Researcher: What are the two sequences?

Modeller: The target is a DUF5675 family protein from Hymenobacter: MKTATLVVTRKWLSKKCTVGQLTLNGILFCYTLEDVVRKSGEAKVHSATAIPAGTYPVILNISNRFKKLMPLVQNVPGFAGVRIHPGNTAADTQGCLLVGLSKMQTNDKIYNSQAAYEQLMAKLVEFDRITLTIQ

The starting nanobody is: QVQLQESGGGLVQPGGSLRLSCAASGRTFNILSMSWFRQAPGKEREFVAVAEKVGNRTFYADSVQGRFTVSRDDAKNTVYLQMNSLKPEDTAVYYCAILIQLSPTDYRRYWGQGTQVTVSS

Predicted complex (target, then binder):
């Protein structure tokens, strides 16, 4: 059994978005961008809230939105349809996890998102099991 | 455990057809999808087609859309790939795969051993 362990470490948290780093099996892979991380007791803002920290199973299945086989994050409390996909800013996420090869110095945008996504998918299709830890 | 057995590969001329089969046996309840991937020498494994259980949806890679048809027989836990209008670039080892939910927190993909498809004059 071949397991892909994805770990996102949230490093730059702001009122606009959350930027972090993704490792695959312990090796730095790319940057990430998510919606705003909201504290315990804050109301969830629909389509503008990062998922809770934790460890989640991930499957590859068809995205209705993108019409492609894509990662789907399972068992996220209070969220449905959470995916890893291309995109550059918080406006693109709607609760999802975006990936990029580089980030803007101000930490509100990532770049080369399609290339990062394609490189990640090329790895993920070779694994039997995928997990995602957000920390 | 789960075992997958592909069959139906072979040598065919350009423009020809083949039908692949893959039967799943063992611990096979909660199969979420049955799919086909392929790998040509020196290349990464790539998605070809998937038949999802929920909604009976099928989906295809752009390179095979309109030429290949995936279908499943849930009573036999079997997935098929009908490959028409075959081209030399379709030459690859074809793998079937199934995605199974083993528990609320445990999802696994199982792979077949692969079957060779060669399209050559």
């Amino acid at each position: 059994m071949k397991t892909a362990t994805l770990v996102v470490t949230r490093k730059w948290l702001s009122k606009k978005c959350t930027v972090g780093q993704l490792t695959l099996n312990g090796i730095l892979f790319c940057y990430t961008l998510e919606d705003v991380v909201r504290k315990s007791g804050e109301a969830k803002v629909h389509s503008a809230t990062a998922i809770p920290a934790g460890t989640y199973p991930v499957i590859l299945n068809i995205s209705n939105r993108f019409k492609k086989l894509m990662p789907l994050v399972q068992n996220v409390p209070g969220f449905a349809g959470v995916r890893i996909h291309p995109g550059n800013t918080a406006a693109d996420t709607q609760g999802c996890l975006l990936v990029g090869l580089s980030k803007m110095q101000t930490n509100d945008k990532i770049y080369n998102s399609q290339a990062a996504y394609e490189q990640l998918m090329a790895k993920l299709v070779e694994f039997d099991r995928i997990t995602l830890t957000i920390q | 455990q789960v075992q997958l057995q592909e069959s139906g590969g072979g040598l065919v001329q350009p423009g020809g057809s083949l039908r692949l089969s893959c039967a799943a046996s063992g611990r096979t309840f909660n199969i979420l999808s049955m799919s086909w991937f392929r790998q040509a020498p020196g290349k990464e494994r790539e998605f070809v087609a998937v038949a999802e259980k929920v909604g009976n949806r099928t989906f295809y890679a752009d390179s095979v859309q309109g030429r290949f048809t995936v279908s499943r027989d849930d009573a036999k836990n079997t997935v098929y790939l009908q490959m028409n209008s075959l081209k030399p670039e379709d030459t690859a080892v074809y793998y079937c795969a199934i995605l199974i939910q083993l528990s609320p927190t445990d999802y696994r993909r199982y792979w077949g051993q692969g079957t060779q498809v060669t399209v050559s004059s």

Residues are numbered sequentially along each chain, without an antibody numbering scheme. All structures and binding outcomes here are computed, and none has experimental support.

Researcher: Where does the nanobody sit?

Modeller: Its CDR3 lies against the target's Pro57, Ile59, Gln74 and Asn75, and against Asp128 and Arg129. CDR2 covers the target's Ile62, Asn64, Lys67 and Lys68, while framework residues reach Leu69, Val125 and Asp128. This design is the first reference, and any variant that improves on the reference replaces it.

Researcher: The first trial is Y107L, in CDR3. What happens?

Modeller: Predicted affinity falls sharply. The binder's Tyr107 rests on the target's Pro57, Ile59 and Gln74 and hydrogen-bonds to Gln74. With leucine, no reliable pose emerges. It is hydrophobic too, but probably too short to span that patch, and it has no polar tip.

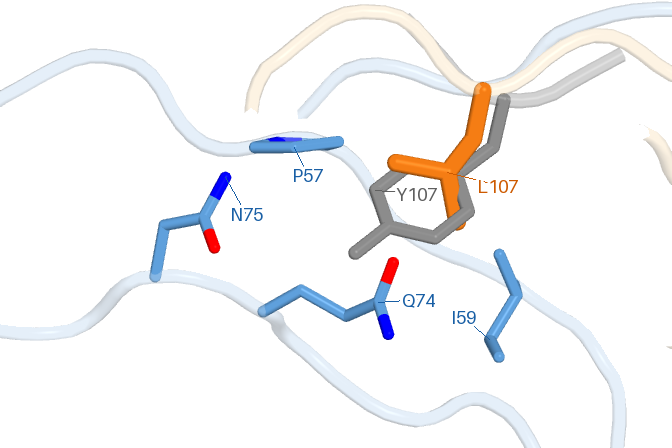
Y107L beside the target's Pro57, Ile59, Gln74 and Asn75, with the old side chain gray, the new one orange and target residues blue. In every panel, a dashed line is a polar contact in that particular model; the description keeps to bonds found in a majority of the models.

Researcher: What about L99D, also in CDR3?

Modeller: It is predicted to bind far more weakly. The binder's Leu99 packs against the target's Ile59, and the aspartate variant has no dependable placement. A charge against a hydrophobic side chain is likely to be costly, though the change of shape may matter too.

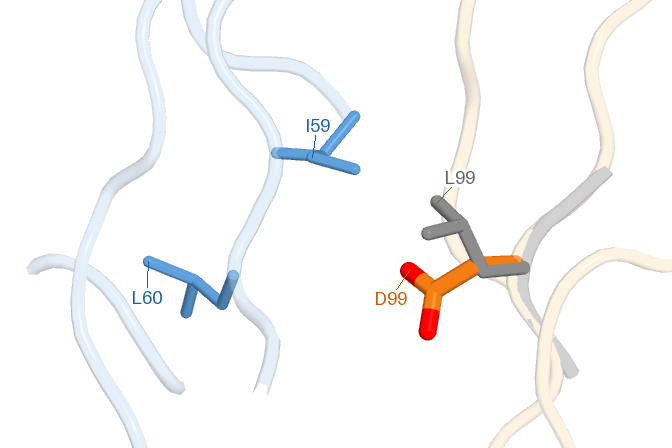
L99D near the target's Ile59 and Leu60.

Researcher: And R109S, further along that loop?

Modeller: That variant is predicted to bind much worse. The binder's Arg109 forms a backbone-to-backbone hydrogen bond with the target's Asp128 and also lies against it. Serine could in principle keep the backbone bond, yet the pose becomes uncertain, which suggests the long side chain contributes.

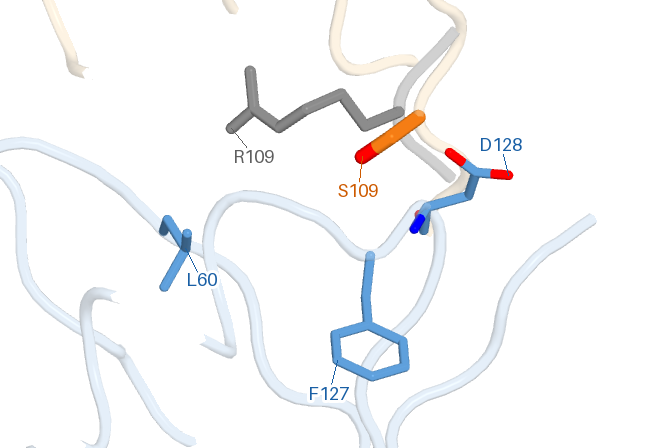
R109S laid onto the earlier design's pose, near the target's Leu60, Phe127 and Asp128.

Researcher: What does R57P do in CDR2?

Modeller: Predicted affinity is about unchanged, so the reference stays. The binder's Arg57 touches the target's Ile62 and hydrogen-bonds to Asn64, whereas proline makes no lasting contact. The binder's Glu52 also lets go of Ile62, and its Phe59 of Lys67, while its Phe37 gains the target's Leu69. The lost contacts seem dispensable, or else are offset.

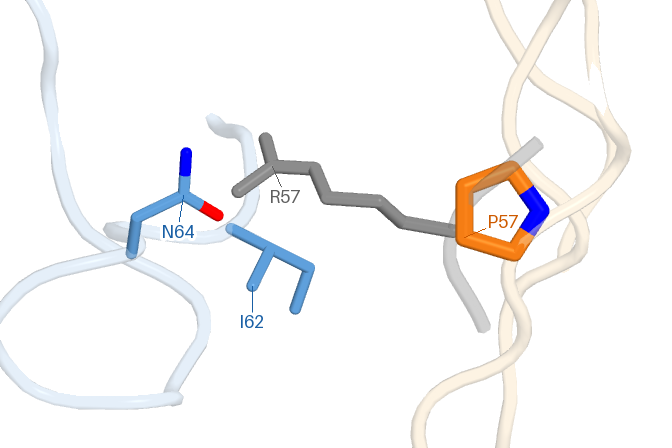
R57P near the target's Ile62 and Asn64.

Researcher: How does L99I fare?

Modeller: Predicted affinity drops steeply. Leucine's contact with the target's Ile59 gives way to a complex that cannot be placed with confidence. Isoleucine is as large and as hydrophobic, but branches closer to the backbone, so shape appears to matter here.

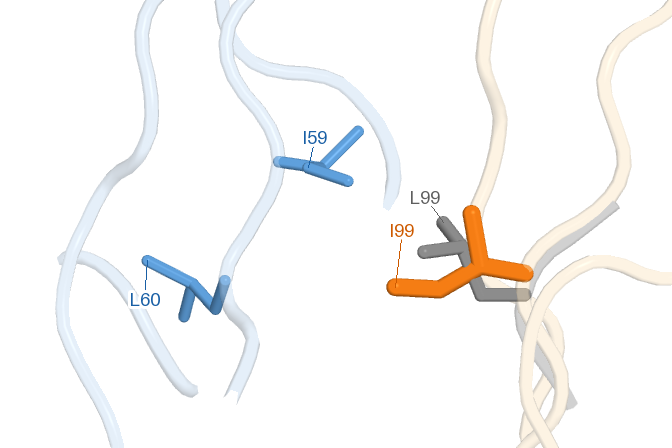
L99I near the target's Ile59 and Leu60.

Researcher: And Y107Q?

Modeller: It is predicted to bind far worse, with no trustworthy pose. Glutamine can form hydrogen bonds, but it probably lacks the reach and surface that tyrosine brings to the target's Pro57, Ile59 and Gln74.

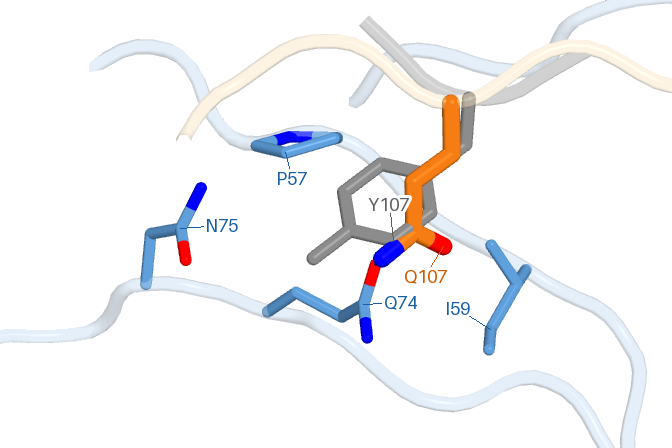
Y107Q beside the target's Pro57, Ile59, Gln74 and Asn75.

Researcher: What about its neighbour, with R108Y?

Modeller: Predicted affinity rises, and this becomes the reference. The binder's Arg108 touches the target's Met1 but sits near Arg129, another positive charge. Tyrosine keeps Met1, packs against Asp128 and Arg129, and hydrogen-bonds to Asp128. The gain plausibly combines relief from repulsion with the added contacts.

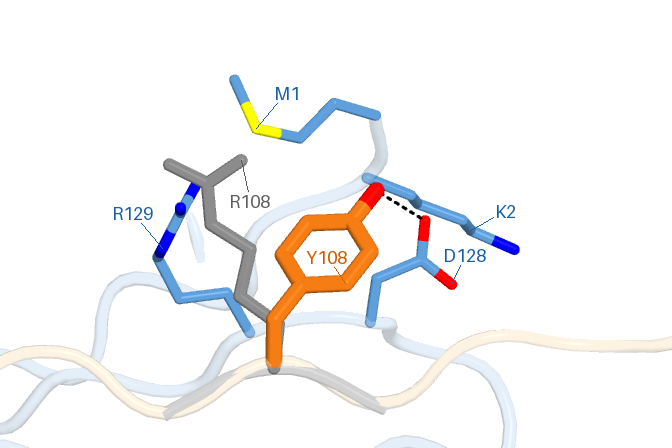
R108Y among the target's Met1, Lys2, Asp128 and Arg129.

Researcher: What does L99I do with Tyr108 in place?

Modeller: It is predicted to bind much more weakly here too. Where leucine meets the target's Ile59, isoleucine again yields no convincing pose, so the gain at position 108 does not make up for it.

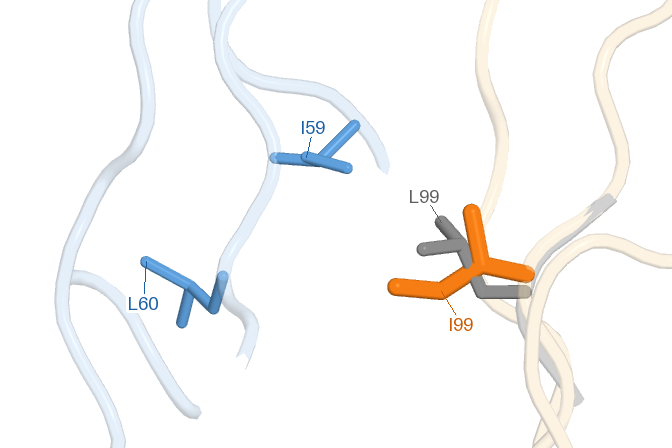
L99I near the target's Ile59 and Leu60.

Researcher: And Y107V on this reference?

Modeller: There is a large fall in predicted affinity, and the binder has no settled placement. Valine is shorter even than leucine, so it presumably cannot cover the target's Pro57 and Ile59 or reach Gln74 as tyrosine does.

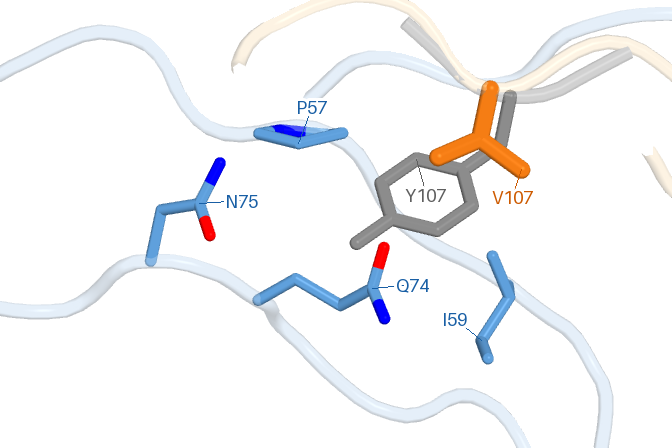
Y107V beside the target's Pro57, Ile59, Gln74 and Asn75.

Researcher: What happens with D106Q, in CDR3?

Modeller: The variant is predicted to bind far worse. The binder's Asp106 forms a salt bridge with the target's Arg129, and with neutral glutamine the pose is unreliable. The lost charge pairing is the likely cause, although glutamine is also longer.

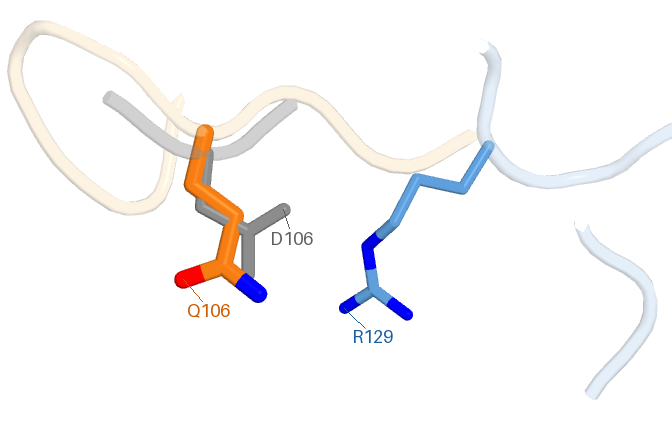
D106Q laid onto the earlier design's pose, near the target's Arg129.

Researcher: Back in CDR2, what about F59L?

Modeller: It is predicted to bind more tightly and is carried forward alongside R108Y. The binder's Phe59 lies on the target's Ile62, Lys67 and Lys68, and leucine keeps Ile62 and Lys67 as the pose shifts. The binder's Phe37 trades the target's Val125 for Ile62 and Leu69, and its Phe47 moves from Leu69 to Ile62. Its Glu52 loses a hydrogen bond to the Ile62 backbone. The smaller side chain may let the binder settle more comfortably, but no single contact accounts for the gain.

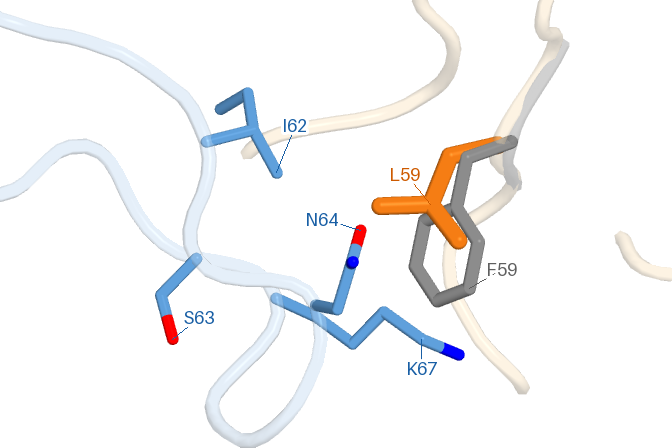
F59L, with the old binder laid onto the new pose, near the target's Ile62, Ser63, Asn64 and Lys67.

Researcher: How does R109A fare?

Modeller: Predicted affinity falls a long way. In this reference, the binder's Arg109 hydrogen-bonds to the backbone of the target's Leu60 as well as pairing backbones with Asp128. Alanine keeps the pairing but loses Leu60, and the binder's Tyr60 loses a backbone hydrogen bond to the target's Lys67. Together with serine, this suggests that the backbone bond is not enough.

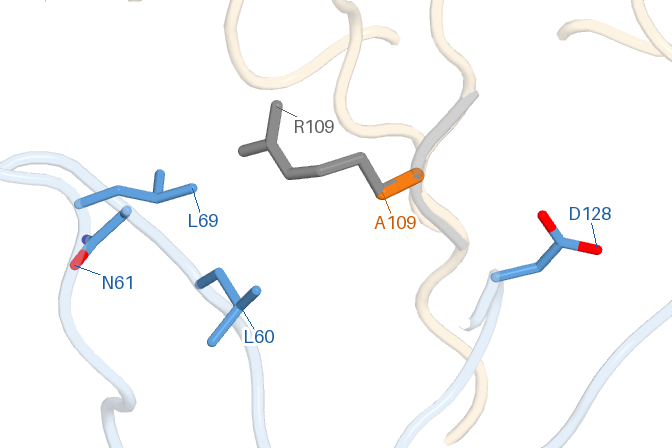
R109A near the target's Leu60, Asn61, Leu69 and Asp128.

Researcher: And L59I?

Modeller: It is predicted to bind about equally well, so leucine stays. Isoleucine keeps the target's Ile62 and exchanges Lys67 for Asn64. The binder's Tyr60 and Asp62 also lose their hydrogen bond and salt bridge to Lys67, which therefore seem inessential. Unlike position 99, this one accepts either isomer.

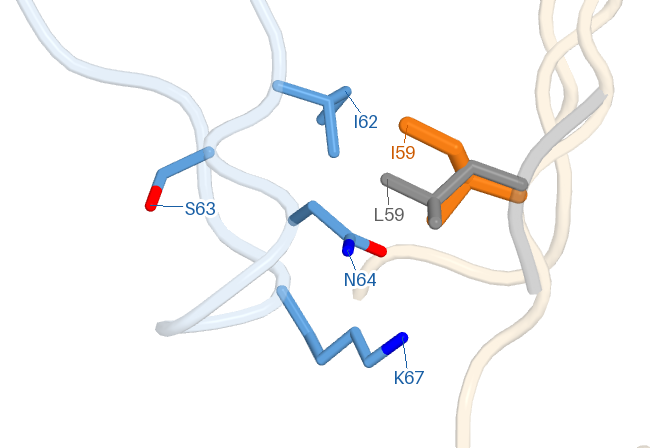
L59I near the target's Ile62, Ser63, Asn64 and Lys67.

Researcher: What about Y107R?

Modeller: Predicted affinity holds about level, and tyrosine is kept. In this reference, the binder's Tyr107 touches the target's Pro57, Ile59 and Gln74 without the hydrogen bond. Arginine packs on Pro57 and Ile59 and hydrogen-bonds to Gln74. The pose shifts too: the binder's Phe37 and Phe47 leave the target's Ile62 and regain Val125 and Leu69 respectively, Phe47 leaves Lys67, and Glu52 recovers its bond to the Ile62 backbone. Length with a polar tip may be what leucine, glutamine and valine cannot supply, though they were tried on earlier references.

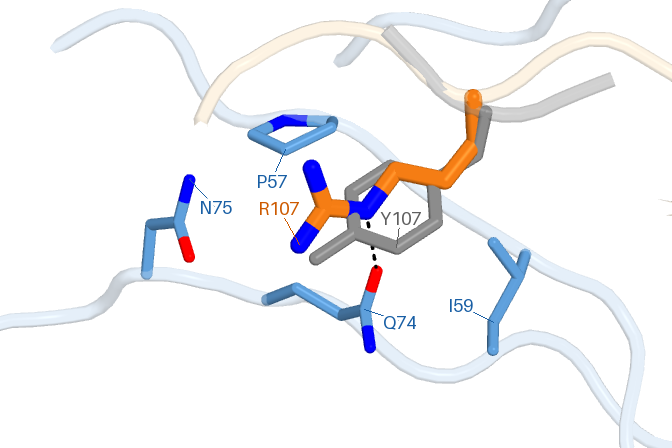
Y107R beside the target's Pro57, Ile59, Gln74 and Asn75.

Researcher: What does P104K do in CDR3?

Modeller: It is predicted to bind better and joins the reference. Proline and lysine both hydrogen-bond through their backbone to the target's Asn75, and the lysine side chain adds no contact. The binder's Phe37, Phe47 and Glu52 rearrange just as with Y107R, which brought no gain, so the contacts do not explain this result. Removing proline's backbone constraint might help the loop fit.

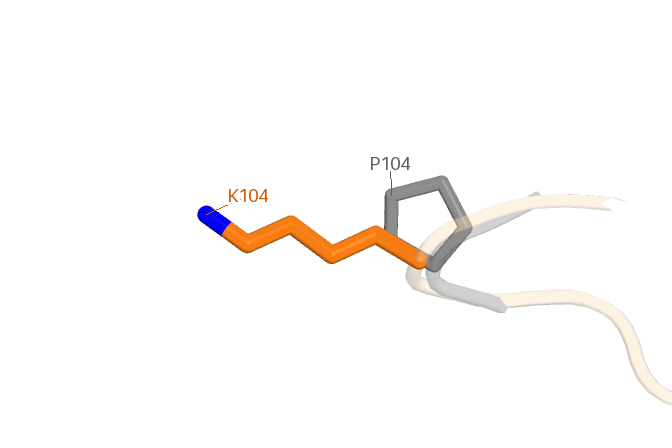
P104K, with no target residue close enough to be drawn.

Researcher: And L102Y, in the same loop?

Modeller: Predicted affinity falls, so the substitution is dropped. The binder's Leu102 only grazes the target's Arg129, and tyrosine finds no stable partner. The binder's Lys104 now packs against the target's Asn75, but its Tyr108 loses the hydrogen bond to Asp128. The bulkier ring may disturb the loop.

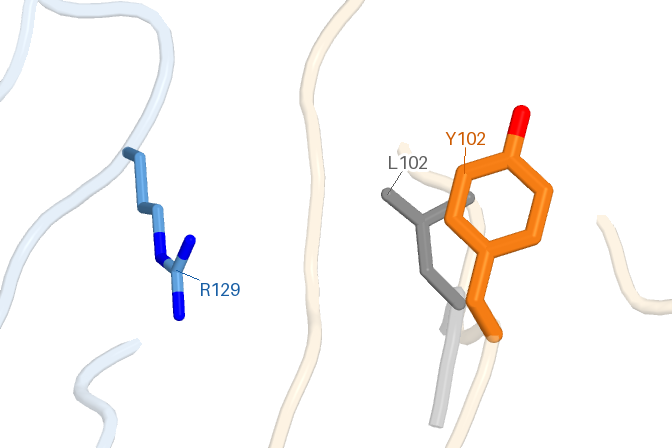
L102Y near the target's Arg129.

Researcher: What about T58V, in CDR2?

Modeller: Predicted affinity is essentially the same, and threonine stays. Both side chains merely brush the target's Ile62, so swapping a hydroxyl for a methyl probably has little to act on.

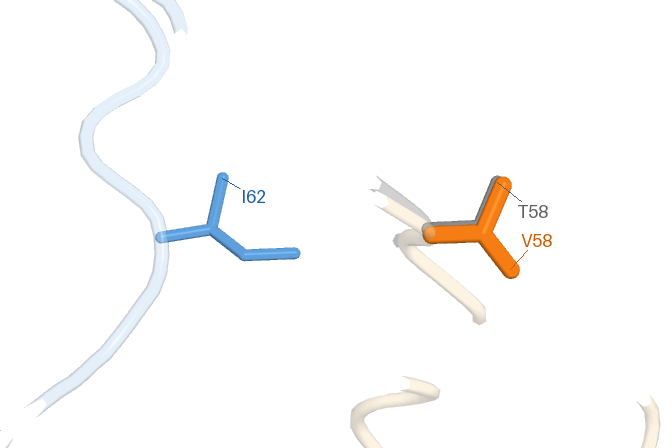
T58V near the target's Ile62.

Researcher: Which design comes out best overall?

Modeller: The one carrying F59L/P104K/R108Y, which is predicted to bind far better than the start and has a confidently modelled interface.

Its sequence is: QVQLQESGGGLVQPGGSLRLSCAASGRTFNILSMSWFRQAPGKEREFVAVAEKVGNRTLYADSVQGRFTVSRDDAKNTVYLQMNSLKPEDTAVYYCAILIQLSKTDYYRYWGQGTQVTVSS

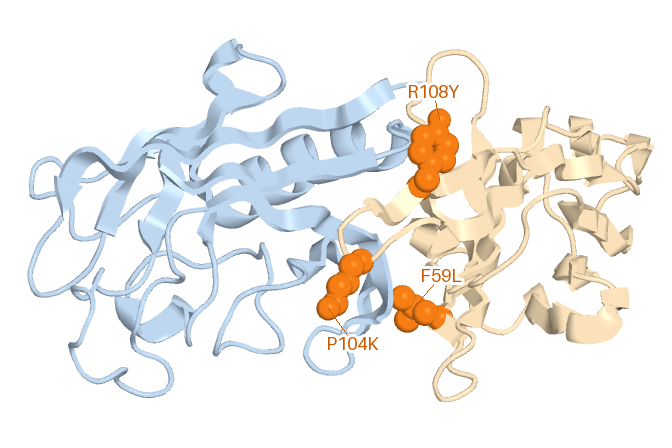
The whole final complex, with the target pale blue, the binder pale orange and the side chains that differ from the start as orange spheres.

Researcher: So what does this target want from a binder?

Modeller: The predictions favor a closely fitted CDR3. They call for leucine at binder position 99 against the target's Ile59, and a negative charge at 106 facing Arg129. Position 107 suits a long, polar-tipped side chain, tyrosine or arginine, across the target's Pro57, Ile59 and Gln74. Tyrosine at 108 meets the target's Met1, Asp128 and Arg129. Arginine at 109 pairs backbones with Asp128 and, in the best design, also hydrogen-bonds to the backbone of the target's Val125 and Phe127. Lysine is preferred to proline at 104, for unclear reasons.

CDR2 is more forgiving in these predictions, with leucine or isoleucine at 59 favored over the target's Ile62 and some latitude at 57 and 58. The changes to avoid are aspartate or isoleucine at 99, tyrosine at 102, loss of the charge at 106, shorter side chains at 107 or 109, and probably a positive charge at 108, beside the target's Arg129.